Changing an antibody Fv against ribosomal protein bS16

The target was bS16 from Fusobacteriota, a protein of the small ribosomal subunit, and the sequence used may cover just one domain of it.

Target sequence: MIKLRLTRFGRKKVPFYRIAAMEVLTKRDGKPVAYVGTYNPLLAENNVVLNEEEILRFLSNGAQPTRTVKSLLEKAGVWAKFEDSKKK

Starting Fv: VH: QVQLVQSGAEVKKPGSSVKVSCKASGGSFDDADFSWVRQAPGQGLEWMGRIVPMLDLTNYAQKFQGRVTITADKSTSTAYMELSSLRSEDTAVYYCARVETYYKKNSAYYFMAVWGQGTAVTVSS VL: DIQMTQSPSSLSASVGDRVTITCRASQSIKSYLSWYQQKPGKAPKLLIYAYNKLHSGVPSRFSGSGSGTDFTLTITSLQPEDFATYYCQQLYSETWTFGQGTKVEIK

Predicted structure:
């Protein structure tokens, strides 16, 4: 099972995150399957940058976002696109 | 219909600390940021700092760095601001505000949409 | 920190007047600016976010304009309930700052 989760990157005082697609049993230090975006919580410009196509592909294949990642996807409108893609 | 209710007025002596609470209701606590703003008598608004509860991440105005601590308790939907080493100049009304975000492309347009009623803190000897 | 300077510091106007308040940033804040209204004894109330977007429930006589370093709040027909102090705020940098305020007094 793939999870979409934030991974802390950069120096301790400068909050910078990547959005990583990871296998559930992967060690904390293990390589993610992919990086699908970035999140800079203290910045206005480039606050969240999403690879929307890859995120939607992972979601359609059953990937589960953490609560934090889901919140970002909802705010950026990507979650709504995913919900629409489930309609027949 | 998010509401923010703050703790009551306090009178403090110089050198002590104050901790003000801000209880949120009517919305998801984890989906928003919270900010603290103070206003000395007859003066303007002064931003103190903010917390991102989802990440337990804080950022403070330089003026308050080292004296202010902002925390959040997700289980009670309550944000806190503690200011230490109080001086008479810290006499003010302290507000909490819920920070909302309008996203356009990759940009976050923050704004303080909902404010608490304010907490008067008086520092006198 | 990015300094925000409001002009004028205070003004007196009559009901029905057009009122203009300016806000200048010490460096470009692009469009990351909000305006707030505060009445005596009350918490601030959001008027405008993202420099020109009217918050829900705010009367259409309020409008915002500008970009970069220079921003303007306009009240096209001042009403008695508009007696208040107005603040701009930049939310561009990681540390946010307010202008010093503009007090609007109704004659």
């Amino acid at each position: 099972m793939i999870k979409l989760r934030l991974t802390r990157f950069g120096r301790k005082k400068v909050p910078f995150y990547r959005i990583a697609a990871m296998e559930v049993l992967t060690k904390r230090d293990g390589k993610p399957v992919a990086y699908v975006g970035t999140y800079n919580p203290l910045l206005a410009e480039n606050n969240v940058v999403l690879n929307e196509e890859e995120i939607l592909r992972f979601l359609s294949n059953g990937a589960q976002p953490t609560r934090t990642v889901k919140s970002l996807l909802e705010k950026a409108g990507v979650w709504a696109k995913f919900e629409d893609s489930k309609k027949k | 219909q998010v509401q923010l209710v703050q703790s009551g007025a306090e009178v403090k002596k110089p050198g002590s600390s104050v901790k003000v609470s801000c209880k949120a209701s009517g919305g998801s606590f984890d989906d928003a940021d919270f900010s603290w703003v103070r206003q000395a008598p007859g003066q303007g608004l002064e931003w103190m700092g903010r917390i991102v509860p989802m990440l337990d991440l804080t950022n403070y105005a330089q003026k308050f760095q080292g004296r202010v601590t902002i925390t959040a308790d997700k289980s009670t939907s309550t944000a806190y601001m503690e200011l230490s080493s109080l001086r008479s100049e810290d006499t003010a009304v302290y507000y909490c505000a819920r920070v909302e975000t309008y996203y356009k492309k990759n940009s976050a347009y923050y704004f303080m949409a909902v404010w608490g009623q304010g907490t008067a803190v008086t520092v006198s000897s | 920190d990015i300094q925000m300077t409001q002009s004028p510091s205070s003004l007196s106007a009559s009901v029905g007047d057009r009122v203009t308040i300016t806000c200048r940033a010490s460096q470009s804040i692009k469009s990351y600016l909000s305006w707030y209204q505060q009445k005596p004894g009350k918490a601030p109330k959001l008027l405008i976010y993202a420099y020109n977007k009217l918050h829900s429930g705010v009367p259409s006589r309020f409008s915002g304009s500008g970009s970069g370093t220079d921003f303007t709040l306009t009240i096209t027909s001042l009403q008695p309930e508009d007696f208040a102090t107005y603040y701009c705020q930049q939310l561009y940098s990681e540390t946010w700052t307010f202008g010093q305020g503009t007090k609007v007094e109704i004659k």

The site centered on a loop running from P41 to N47. Around it lay loop residue P15, strand residues L6, Y17, Y39, V48 and V49, and helical residues R67, T68, S71, L72 and K75. Below, H: and L: mark the antibody's heavy and light chains, each numbered sequentially, and residues without a prefix belong to the target. All structures and binding effects here came from computation, not from measurement.

At the start, CDR-H2 lay against the strands, the helical residues and the P41 end of the loop. CDR-H3 ran along the loop, the light chain gathered around E45, and H:D30 in CDR-H1 formed a salt bridge with R67. Each round began from the best design so far, called the parent.

Round 1 made H:S107->V/H:A108->V in CDR-H3, and the variant scored below the parent. H:S107 had only grazed A44 and E45, and valine there made no stable contact. H:V108 still packed on N47 but lacked the alanine's backbone hydrogen bond with A44. The hydrogen bonds from H:Y103 and H:N106 to N47 also disappeared. Adjacent beta-branched residues may have distorted the backbone pairing between the two loops, though neither change was tested alone.

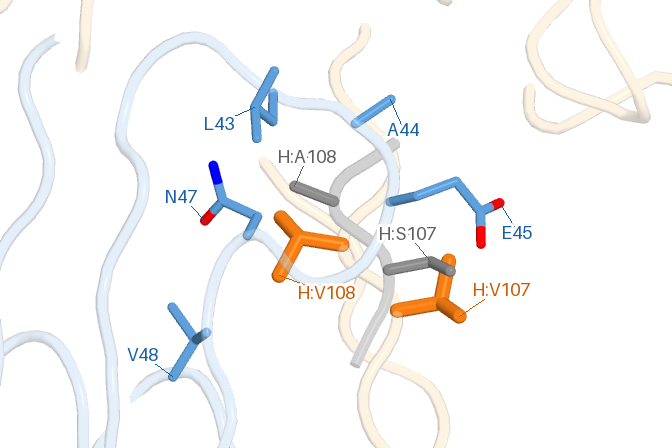
H:S107->V/H:A108->V near target A44, E45 and N47, with old side chains in gray, new ones in orange and target residues in blue. These views use one predicted model apiece and draw its polar contacts as dashes; a bond that most other predictions lack is treated as absent in the text.

In round 2, H:L55->V in CDR-H2 gave a far poorer predicted binder. The leucine had packed on Y17, Y39 and P41, whereas the valine variant could not be placed on the target with confidence. Valine is also hydrophobic but is a carbon shorter, so reach into this cluster of rings was probably what mattered.

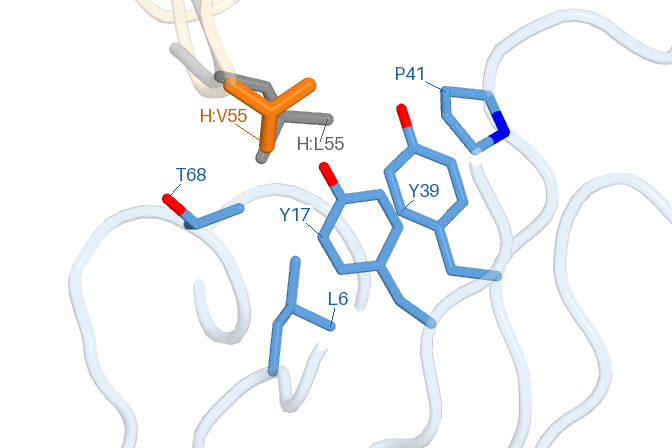
H:L55->V with target L6, Y17, Y39, P41 and T68, the variant laid onto the parent's pose.

H:S107->R/H:Y110->Q, in round 3, scored below the parent. The arginine formed a salt bridge with E45, but the glutamine replaced the tyrosine's hydrogen bonds to N47 and the P41 backbone with no lasting contact. H:R50 and H:L57 both let go of L42. Although H:N106 gained a hydrogen bond to N46 and L:E94 came to pack on L42, the losses apparently outweighed the gains.

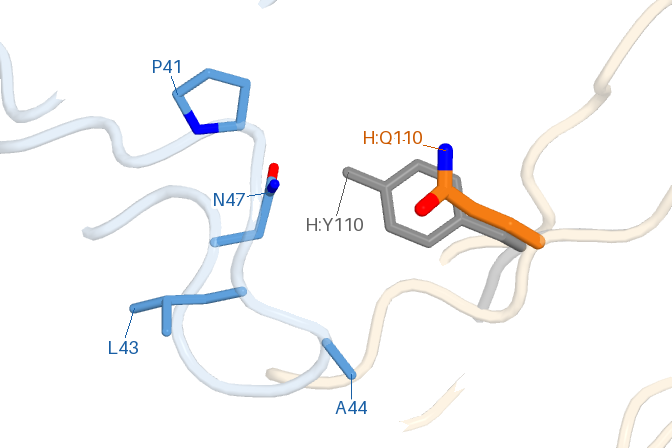
H:Y110->Q with target P41, L43, A44 and N47.

Round 4 tried H:L57->R, which was a poorer predicted binder. The CDR-H2 leucine had covered P15, P41 and L42. Arginine kept P15 and hydrogen bonded to Y17, but it gave up P41 and L42 and brought its positive charge close to R8. Elsewhere, H:Y110 gained a hydrogen bond to the L43 backbone and L:Y92 left E45. Charge repulsion and lost nonpolar packing were the likely costs.

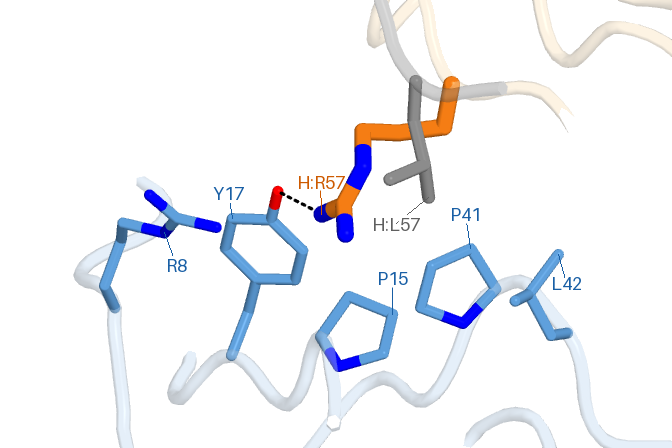
H:L57->R with target R8, P15, Y17, P41 and L42.

The pair H:L55->V/H:L57->V scored below the parent in round 5. The Fv took a different pose, with H:V55 packing on Y35, V36 and G37 and making a backbone hydrogen bond to N51, and H:V57 resting on V49 and N51. Both had left the patch around P41 that the leucines covered. As in round 2, a design with valine at H:55 did not hold the original placement.

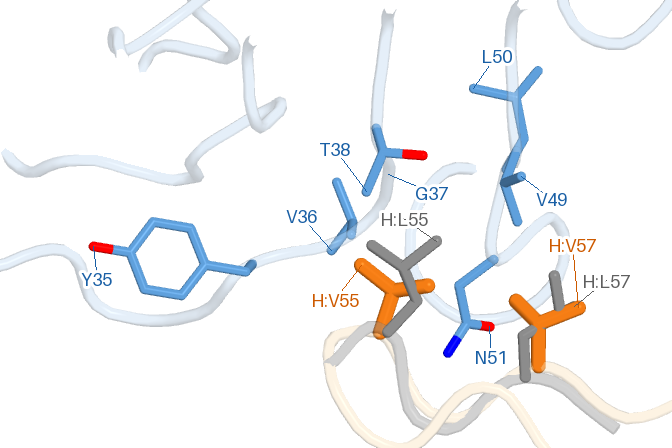
H:L55->V/H:L57->V with target Y35, V36, G37, V49 and N51, the parent laid onto the variant's pose.

With H:N106->S in round 6, the design scored about level with the parent. The asparagine had paired its backbone with N46 and N47 and packed on V49. Serine kept the backbone bond to N47 and still hydrogen bonded to N46, but no longer packed on V49. This CDR-H3 position seemed to work mainly through its main chain.

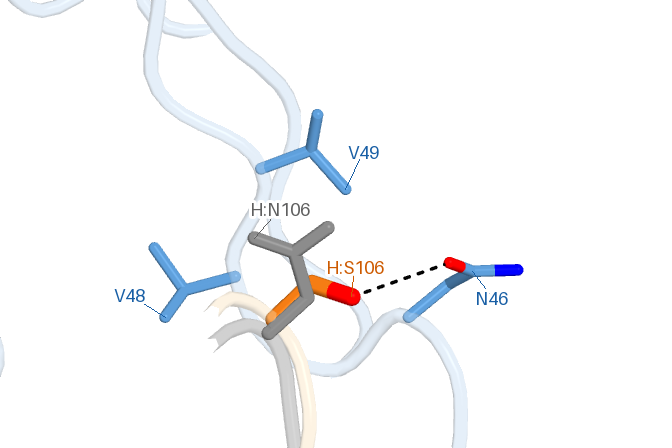
H:N106->S with target N46, V48 and V49.

Round 7 made H:Y110->F, and the result was a better predicted binder. Removing the hydroxyl ended the hydrogen bonds to N47 and the P41 backbone, and the ring packed on A44 instead. A partly buried hydroxyl must repay the cost of leaving water, and this one may not have done so. Together with the glutamine of round 3, this suggested that the ring was the useful part. The variant became the parent.

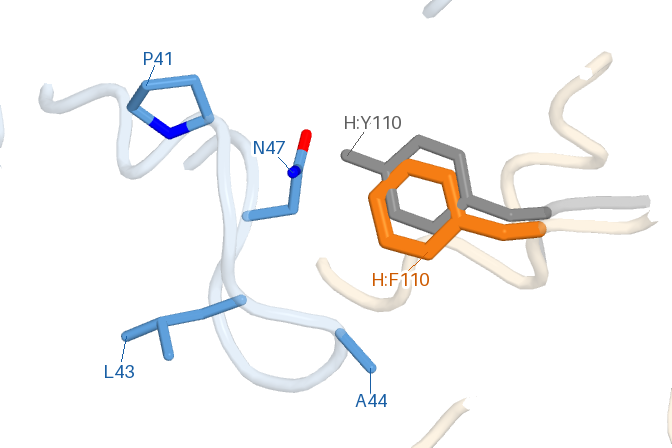
H:Y110->F with target P41, L43, A44 and N47.

H:R50->M scored below the new parent in round 8. The CDR-H2 arginine had packed on L42 and hydrogen bonded to its backbone, while methionine made no consistent contact. Methionine cannot donate a side-chain hydrogen bond, which may have loosened the hold on L42 in this parent.

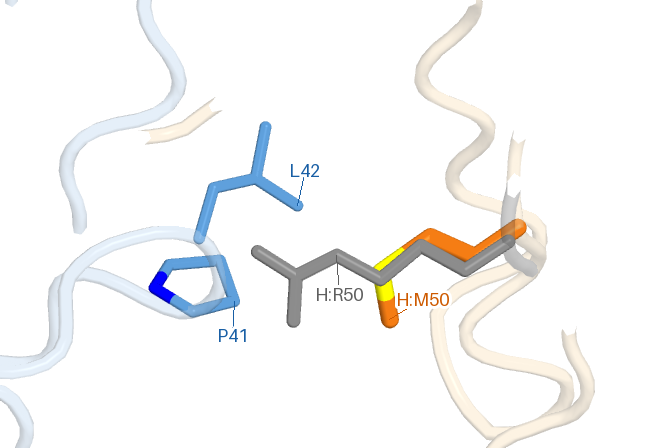
H:R50->M with target P41 and L42.

Round 9 applied H:L55->V to the parent carrying H:F110, and it scored far below that parent. The leucine's packing on Y17, Y39 and P41 again gave way to a complex with no reliable placement. The phenylalanine in CDR-H3 did not make up for the shorter side chain.

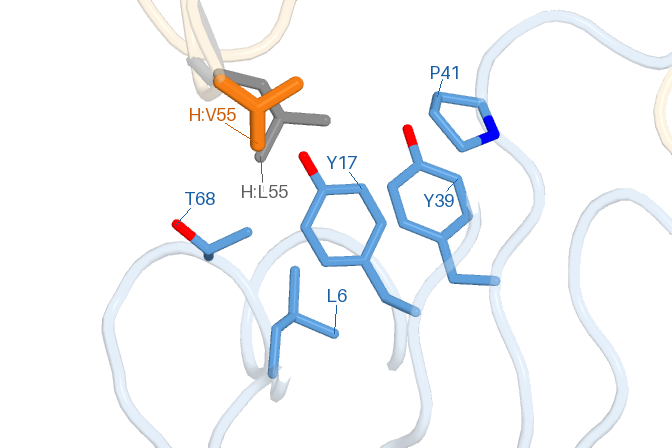
H:L55->V with target L6, Y17, Y39, P41 and T68, the variant laid onto the parent's pose.

In round 10, L:E94->L in CDR-L3 left predicted binding about the same. The glutamate had packed on L43, and the leucine packed on L42. H:F110 picked up L43, while H:L55 lost Y39. A hydrophobic residue looked natural beside the target's leucines, but it seemed to redistribute packing more than add to it.

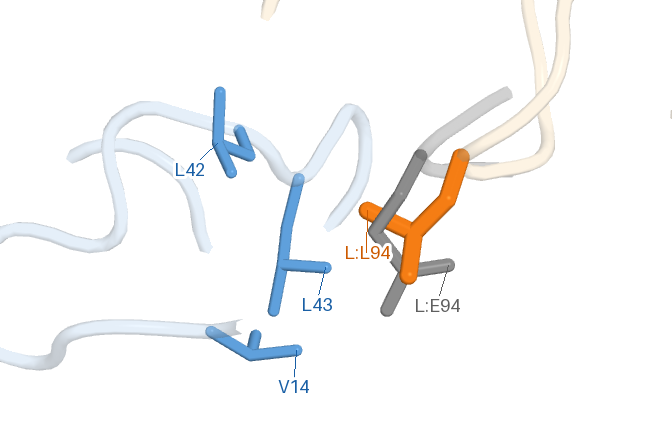
L:E94->L with target V14, L42 and L43.

Round 11 combined H:L57->V/H:S107->N and scored above the parent. Valine kept P15 and L42 while giving up P41. Where serine had hardly reached the target, asparagine packed on E45 and hydrogen bonded to the N46 backbone. H:Y103 also gained packing on N47, and H:N106 a backbone bond with V48. A closer fit of CDR-H3 was a plausible explanation, but neither change was isolated. Unlike in round 5, H:V57 here had H:L55 beside it. Both changes were carried forward.

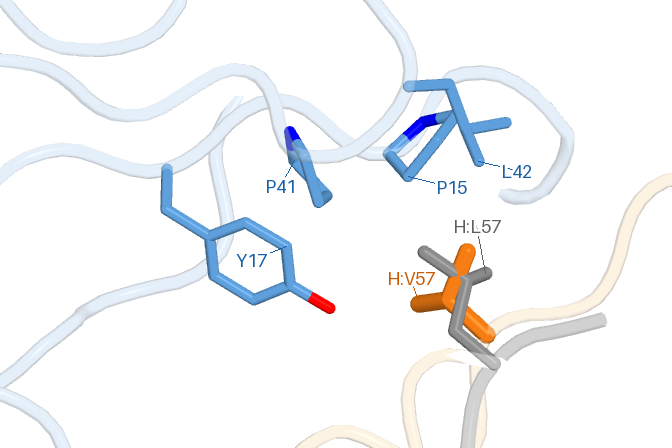
H:L57->V with target P15, Y17, P41 and L42.

When H:R50->M was made on this parent in round 12, it scored about the same. The arginine's hydrogen bond and packing at L42 shrank to a glancing touch, much like the loss in round 8. The contacts did not explain the different outcome. Possibly the added CDR-H3 bonds had made the arginine less necessary.

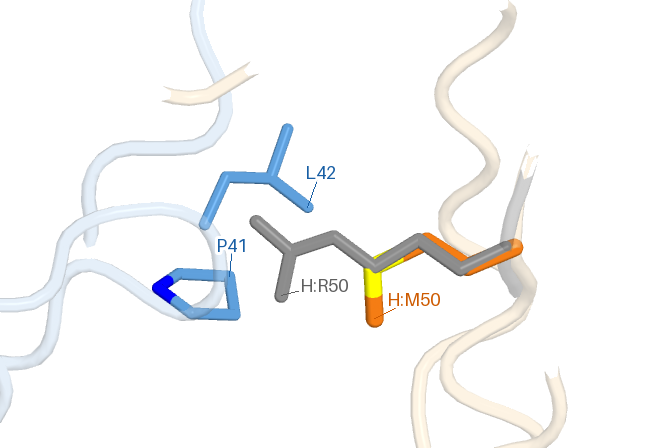
H:R50->M with target P41 and L42.

H:N59->G, in round 13, was neither a better nor a poorer predicted binder. The CDR-H2 asparagine had packed on L42, which glycine only brushed. Meanwhile L:Y32 gained a hydrogen bond to E45, and H:N107 stopped packing on that residue. With other side chains around L42, this one appeared dispensable.

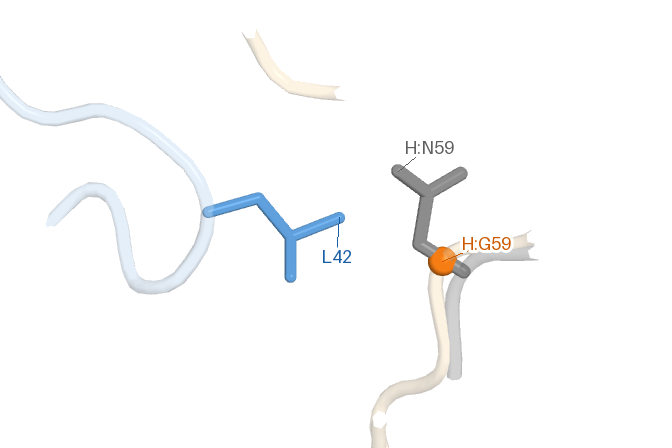
H:N59->G with target L42.

Round 14 tested H:P53->V, which scored on a par with the parent. Neither residue made steady contact with the target. Replacing a proline can alter a loop's shape, but CDR-H2 seemed to tolerate it.

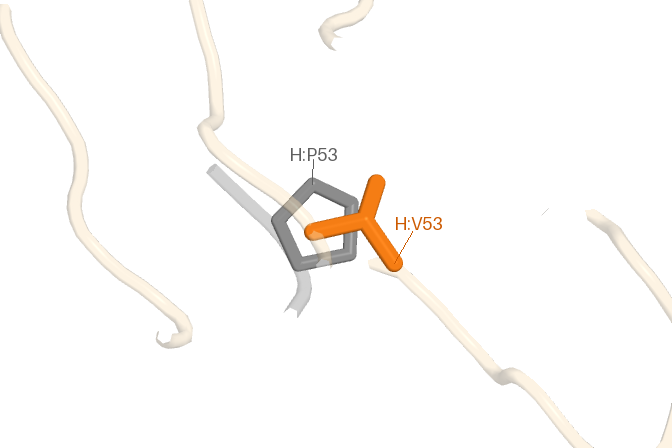
H:P53->V, with no target residue close enough to be drawn.

In round 15, L:Y32->H in CDR-L1 made little difference to predicted binding. Tyrosine had packed on A44 and E45, whereas histidine kept A44 and hydrogen bonded to E45. H:N107 also gained a hydrogen bond to E45, but H:N106 lost its backbone bond with V48. The exchanges appeared to balance.

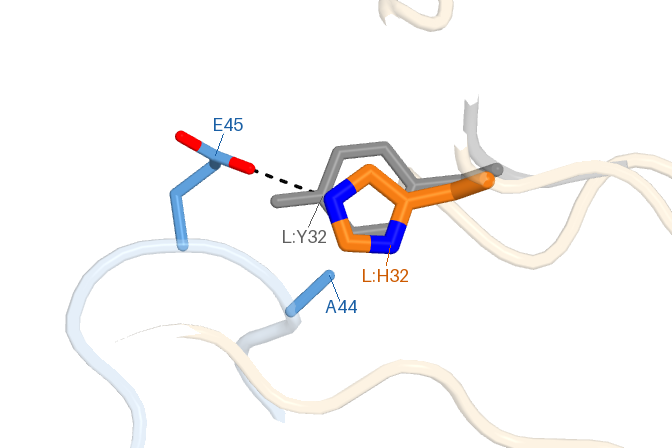
L:Y32->H with target A44 and E45.

The best design was the one from round 11, carrying H:L57->V/H:S107->N/H:Y110->F. It was a better predicted binder than the start, with a moderately confident modelled interface.

Final Fv: VH: QVQLVQSGAEVKKPGSSVKVSCKASGGSFDDADFSWVRQAPGQGLEWMGRIVPMLDVTNYAQKFQGRVTITADKSTSTAYMELSSLRSEDTAVYYCARVETYYKKNNAYFFMAVWGQGTAVTVSS VL: DIQMTQSPSSLSASVGDRVTITCRASQSIKSYLSWYQQKPGKAPKLLIYAYNKLHSGVPSRFSGSGSGTDFTLTITSLQPEDFATYYCQQLYSETWTFGQGTKVEIK

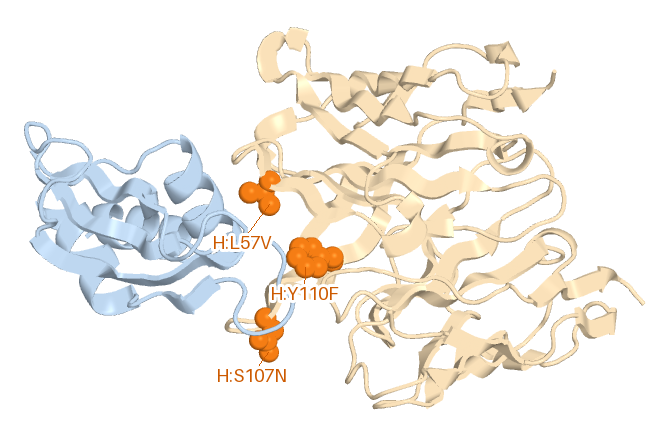
The whole final complex, with the target in pale blue, the binder in pale orange and side chains that differ from the start as orange spheres.

The predictions favored, above all, keeping leucine at H:55, where it ended up packed on L6, Y17, Y39 and P41. Every design with valine there fared worse. Beside it, they favored a nonpolar residue at H:57 over P15 and L42, and disfavored arginine so near R8. H:R50 mattered in one parent and not in another, so it was the safer residue to keep.

Along the target's loop, the predictions favored phenylalanine at H:110 against L43 and A44, and intact backbone pairing from H:106 and a small H:A108. Asparagine at H:107 fitted there too, although it was only tested together with H:V57. Paired valines at H:107 and H:108 were disfavored, and a new salt bridge to E45 did not rescue a design that had lost the H:110 ring. H:53, H:59, H:106, L:32 and L:94 each tolerated the one substitution tried. The best design also kept salt bridges from H:D30 to R67 and L:K30 to E45, H:M54 on T68 and S71, and H:Y103 on N47, V48 and K75, but these positions were never varied.